The target was the nicotinamide riboside transporter PnuC from Pseudomonadota.

Target sequence: MTEISNPRAALLENVTLVITVVSGVGMTTKWLDPVLSFALWCVGYSIAIAGAYLRQNRRNMALFIFLAVNTGYGAFNWM

Starting minibinder sequence: SKEYEAIVKLQAGQLKIWAKKAGFSESEIQELIKKGEAEAERQVKPAAKVYGLDSVSDMTAAQLFHTIQNAFGHVIAKADKERN

All structures and effects on binding described here were computational predictions, not measurements.

The first mutant carried K21→L in helix 1 of the binder. Put simply, the substitution was predicted to make the binder hold the target less tightly. K21 had rested against target K30, whereas the leucine mutant could not be placed on the target with confidence, so its contacts offered no explanation. The starting design remained the baseline.

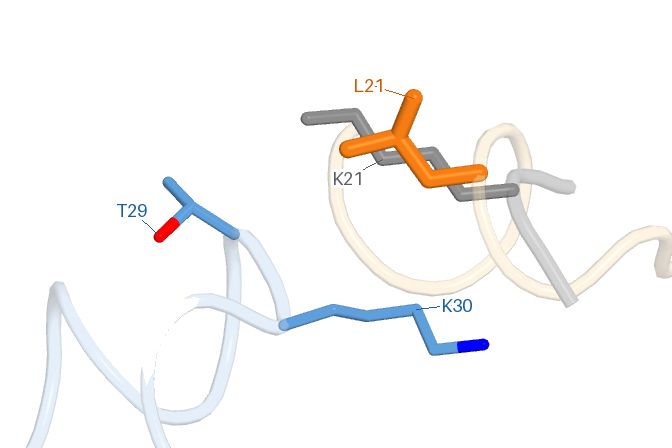
K21→L is shown with target T29 and K30, with the old side chain in gray, the new one in orange and target residues in blue. Throughout, dashed lines are the polar contacts of just the one model drawn; the discussion ignores those that don't recur across predictions.

Binding was evaluated for W18→Q, also in helix 1, which hurt the predicted interaction. The tryptophan had lain against target T28 and K30, and no reliable binding arrangement emerged with glutamine. A smaller, flexible amide probably could not replace the broad surface of the indole ring.

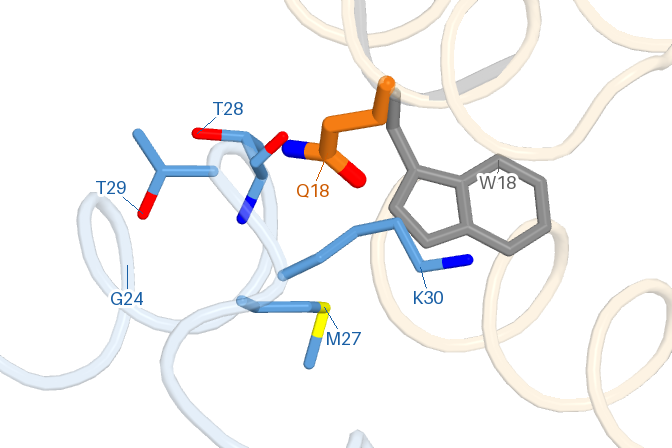
W18→Q is shown with target G24, M27, T28, T29 and K30, with the mutant laid onto the earlier design's pose.

Swapped into the baseline, W18→D impaired modelled binding. The position of the binder again became uncertain once the ring beside target T28 and K30 was gone. Aspartate is short and its charge is costly to bury, either of which could have contributed.

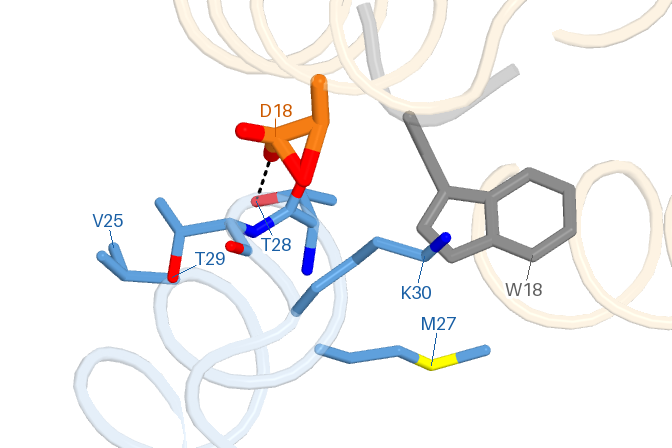
W18→D is shown with target V25, M27, T28, T29 and K30.

What P46→I in helix 2 produced was much tighter predicted binding. Proline had made no consistent contact with the target, but isoleucine packed against target F66. Elsewhere, binder Q63 gained a hydrogen bond to target N60, and binder H66 lost contact with target L67. A branched hydrocarbon suits the face of a phenyl ring, and replacing proline restores a backbone NH that can support a helix. The gain could therefore have come from better packing, a more regular helix, or both. This mutant became the baseline.

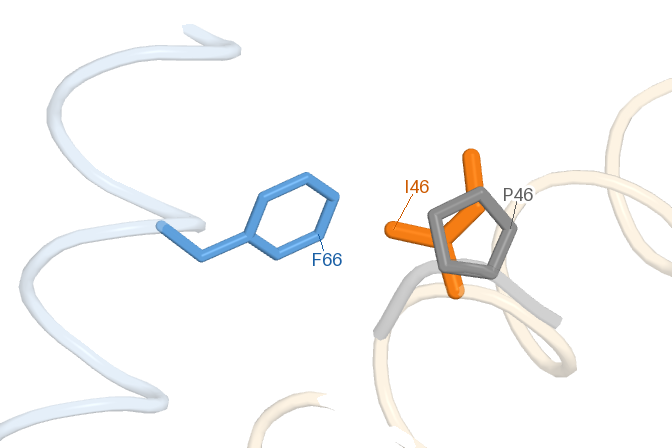
P46→I is shown with target F66.

Against the target, H74→Q in helix 3 made for a far worse binder in the prediction. Histidine had leaned on target F38 while hydrogen bonding to target N70 and W78. The glutamine mutant yielded no trustworthy model of the complex. Because glutamine can also form hydrogen bonds, the result suggested that polarity was insufficient without the shape of the ring.

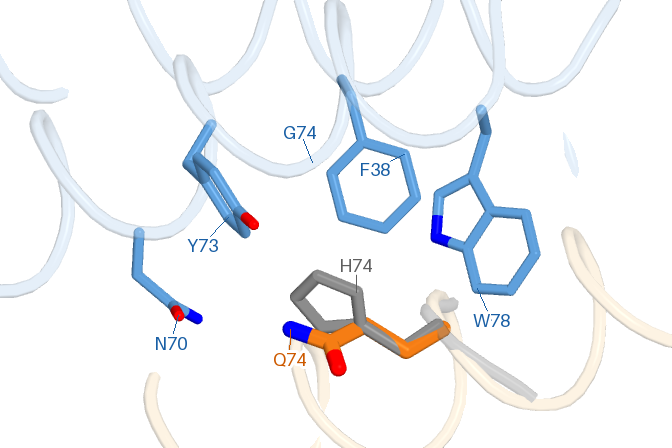
H74→Q is shown with target F38, N70, Y73, G74 and W78.

Introducing K21→N into helix 1 greatly decreased the binder's predicted affinity. In the baseline, lysine lay along target T29 and K30, but asparagine only grazed K30. Lysine has a long hydrocarbon stem beneath its charge, which lets it pack even beside another lysine. Asparagine probably lacked that reach, as leucine may have earlier.

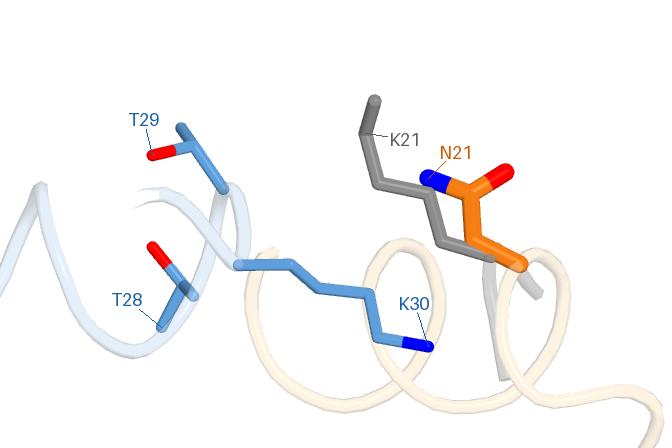
K21→N is shown with target T28, T29 and K30.

Put simply, Y51→M in helix 2 was predicted to make the binder hold the target more tightly. Tyrosine had contacted target R59, N60 and L63, with a hydrogen bond from its backbone to R59. Methionine kept that bond and the packing on R59 and L63, but gave up N60. In addition, binder L53, in a loop, now met target R59, and binder H66 met target F64. The slimmer, more flexible side chain may have let its neighbours settle closer. Y51→M was carried forward with P46→I as the new baseline.

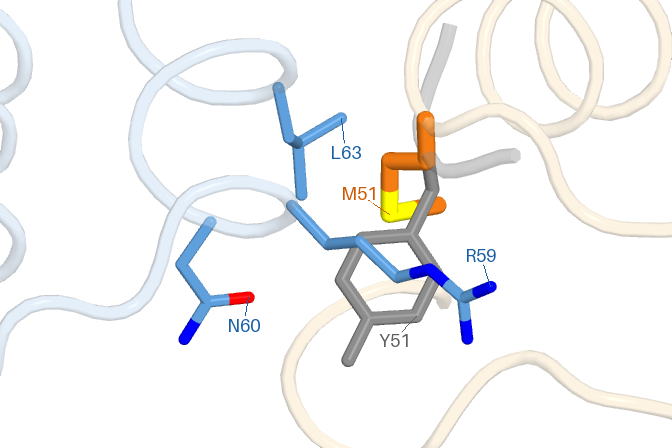
Y51→M is shown with target R59, N60 and L63.

Binding was evaluated for H74→Q on this new baseline, where it badly hurt the predicted interaction. Glutamine preserved the contact with target F38 but lacked histidine's hydrogen bonds to target N70 and W78. The binder's own N70, a helical turn away, also lost its packing against target Y45 and T71. The rigid imidazole seemed to present its polar atoms in a geometry that glutamine did not reproduce.

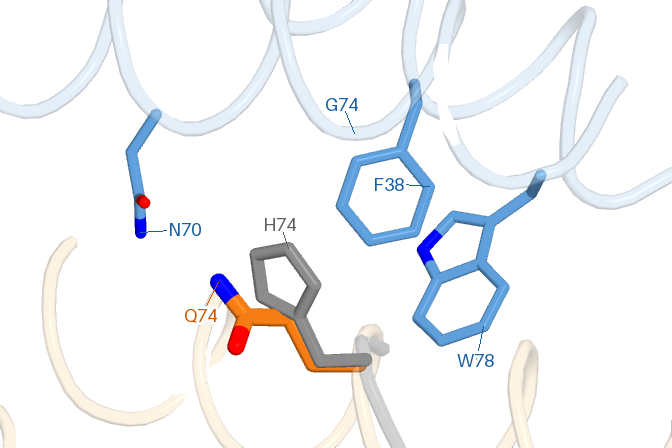
H74→Q is shown with target F38, N70, G74 and W78.

Swapped into the baseline, A77→K in helix 3 severely impaired computed binding. Alanine had sat against target W78. Lysine instead reached target P34, V35 and F38 and hydrogen bonded to the backbone of target G74 and A75. Although binder N70 also gained hydrogen bonds, those from binder H66 to target Y45 and from binder H74 to target W78 disappeared. Accommodating a long, charged side chain probably disturbed interactions worth more than the ones it added.

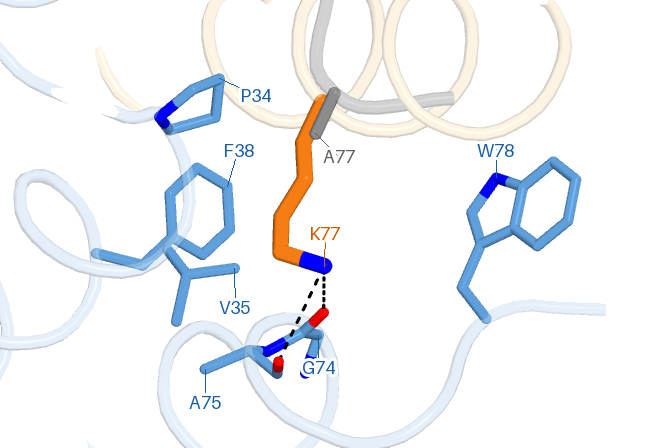
A77→K is shown with target P34, V35, F38, G74, A75 and W78.

What W18→S produced was much weaker predicted binding. Serine still touched target T28 but, unlike tryptophan, did not reach target K30. The changes extended to helix 3, where binder H66 lost its hydrogen bond to target Y45 and binder N70 shifted its packing to target L67. The large ring in helix 1 may thus have helped to seat the binder as a whole.

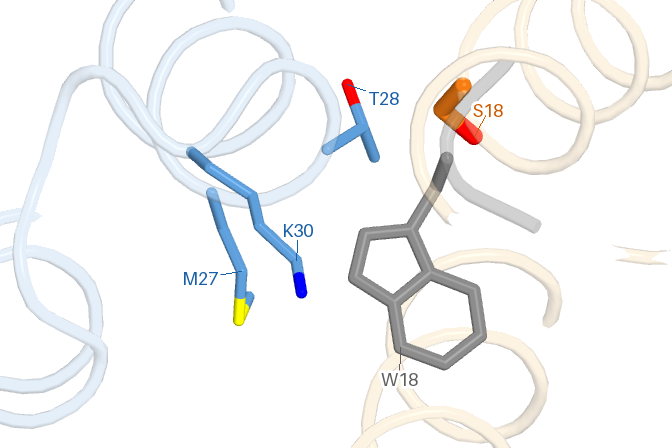
W18→S is shown with target M27, T28 and K30.

Against the target, V50→A in helix 2 made for a binder of essentially unchanged predicted strength. Valine had packed against target A62 and F66, which alanine only brushed. Binder M51 lost its backbone hydrogen bond to target R59, while binder A47 came into contact with target F66, perhaps in compensation. With no clear advantage to alanine, the baseline kept valine.

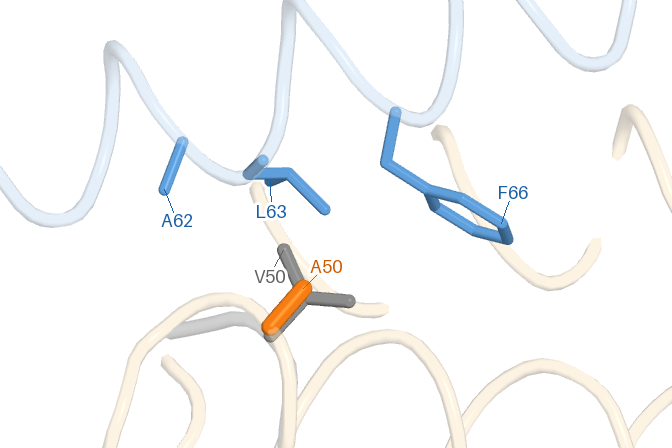
V50→A is shown with target A62, L63 and F66.

Introducing H74→V into the binder sharply decreased its computed affinity. Valine contacted target F38 and W78, but its hydrocarbon side chain could not replace histidine's hydrogen bonds to target N70 and W78. In helix 1, binder Q14 lost its hydrogen bond to target T28, and binder K21 parted from target T29 and K30. Nonpolar contact alone appeared to be inadequate at position 74.

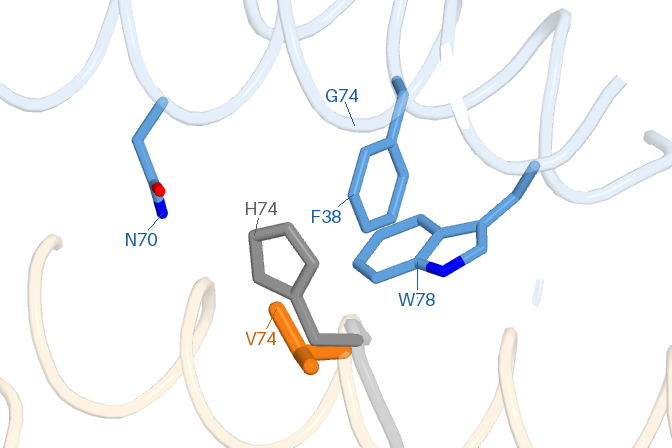
H74→V is shown with target F38, N70, G74 and W78.

Put simply, T67→Y in helix 3 was predicted to loosen the binder's hold greatly. Threonine had only skimmed target L63 and L67. Tyrosine packed against these and target F66, and hydrogen bonded to the backbone of L63. Despite further gains elsewhere, packing was lost between binder M51 and target R59, binder H66 and target F64, and binder N70 and target T71. The bulky ring may have acted as a wedge in a space that suited a small residue.

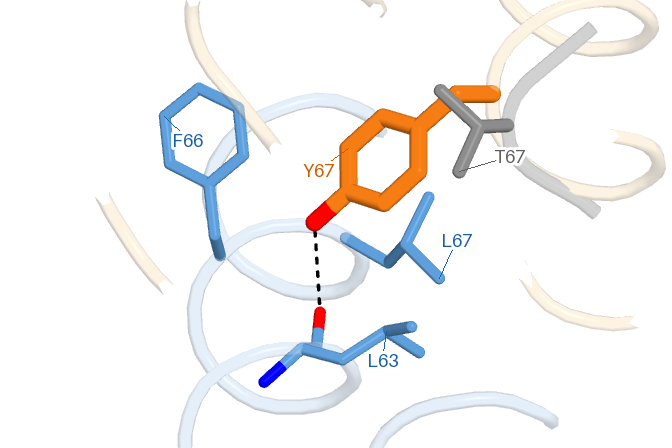
T67→Y is shown with target L63, F66 and L67.

Binding was evaluated for H74→F, which hurt the modelled interaction. Phenylalanine lay against target F38, N70, G74 and W78 without forming histidine's hydrogen bonds, and binder N70 lost its hydrogen bond to target Y45. The penalty was milder than with glutamine or valine. This suggested that a flat ring supplied part of what the site required, with histidine's nitrogens contributing the rest.

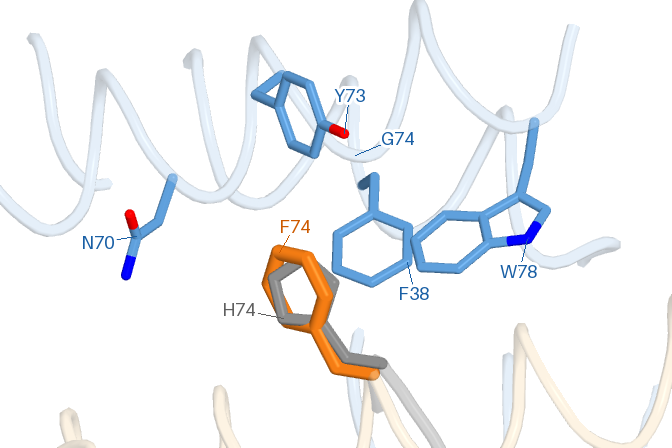
H74→F is shown with target F38, N70, Y73, G74 and W78.

Swapped into the baseline, W18→T strongly impaired predicted binding. Threonine touched target T28 and T29, where tryptophan had spanned T28 and K30. Its helix 1 neighbours also suffered, as binder Q14 lost its packing on target T28 and binder K21 left target T29 and K30. A short, β-branched residue apparently could not hold this stretch of helix in the same position.

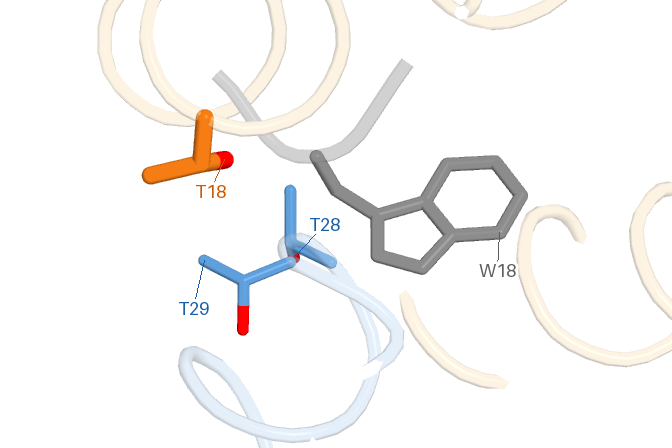
W18→T is shown with target T28 and T29, with the old binder laid onto the new pose.

What W18→K produced in the model was much weaker binding. Lysine contacted target V25 and T28 and gave up tryptophan's contact with K30. Binder Q14 lost its hydrogen bond and packing with target T28, and binder K21 lost target T29. Repulsion from target K30 was possible, but neutral and acidic replacements had also fared poorly, so loss of the indole was the simpler explanation.

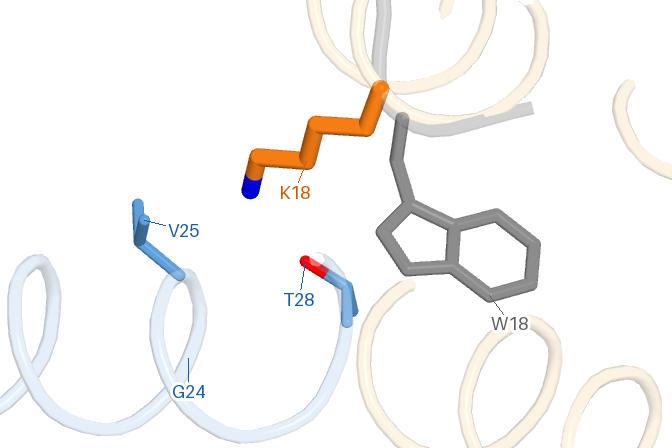
W18→K is shown with target G24, V25 and T28, with the old binder laid onto the new pose.

Against the target, A77→L made for a binder predicted to be about as good as the baseline. Leucine retained alanine's contact with target W78 and added target P34 and F38, all suitable partners for a nonpolar side chain. Binder N70 gained a hydrogen bond to target T71, but binder H66 lost its hydrogen bond and packing with target Y45. The gains and losses may have cancelled, and alanine was retained.

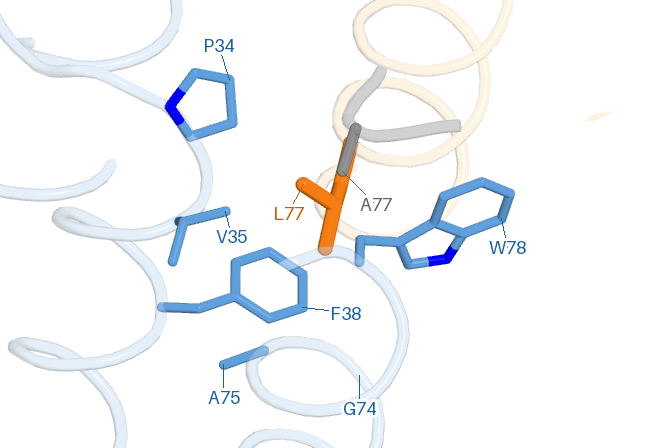
A77→L is shown with target P34, V35, F38, G74, A75 and W78.

The best design overall combined P46→I and Y51→M. It was predicted to bind far better than the starting design, and its interface was modelled with confidence.

Final sequence: SKEYEAIVKLQAGQLKIWAKKAGFSESEIQELIKKGEAEAERQVKIAAKVMGLDSVSDMTAAQLFHTIQNAFGHVIAKADKERN

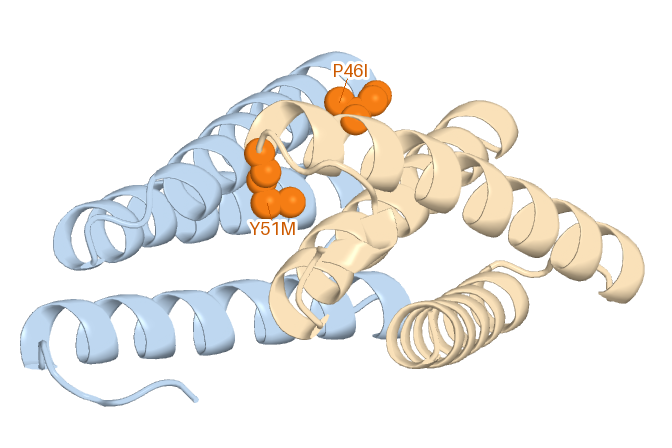
The whole final complex is shown with the target in pale blue, the binder in pale orange and the side chains from P46→I and Y51→M as orange spheres.

Taken together, the predictions favored nonpolar side chains on binder helix 2: isoleucine at position 46 against target F66, and a flexible methionine at 51 against target R59 and L63. Position 50 tolerated either valine or alanine. On helix 1 they favored the broad ring of W18 and the long side chain of K21, which together covered target T28 to K30.

On helix 3 they favored histidine at 74, the only residue tried there that both packed on target F38 and hydrogen bonded to target N70 and W78. Position 67 was better served by a small threonine than by tyrosine, and position 77 accepted nonpolar alanine or leucine. Binder Q14, Q63, H66 and N70 supplied further hydrogen bonds, although no substitution tested them directly.

The choices to avoid, according to the predictions, were proline at 46, smaller polar or charged residues at 18, shorter side chains at 21, a bulky ring at 67, lysine at 77 and loss of the hydrogen-bonding ring at 74. They favored side chains that fitted the target's surface while leaving the surrounding interface largely intact.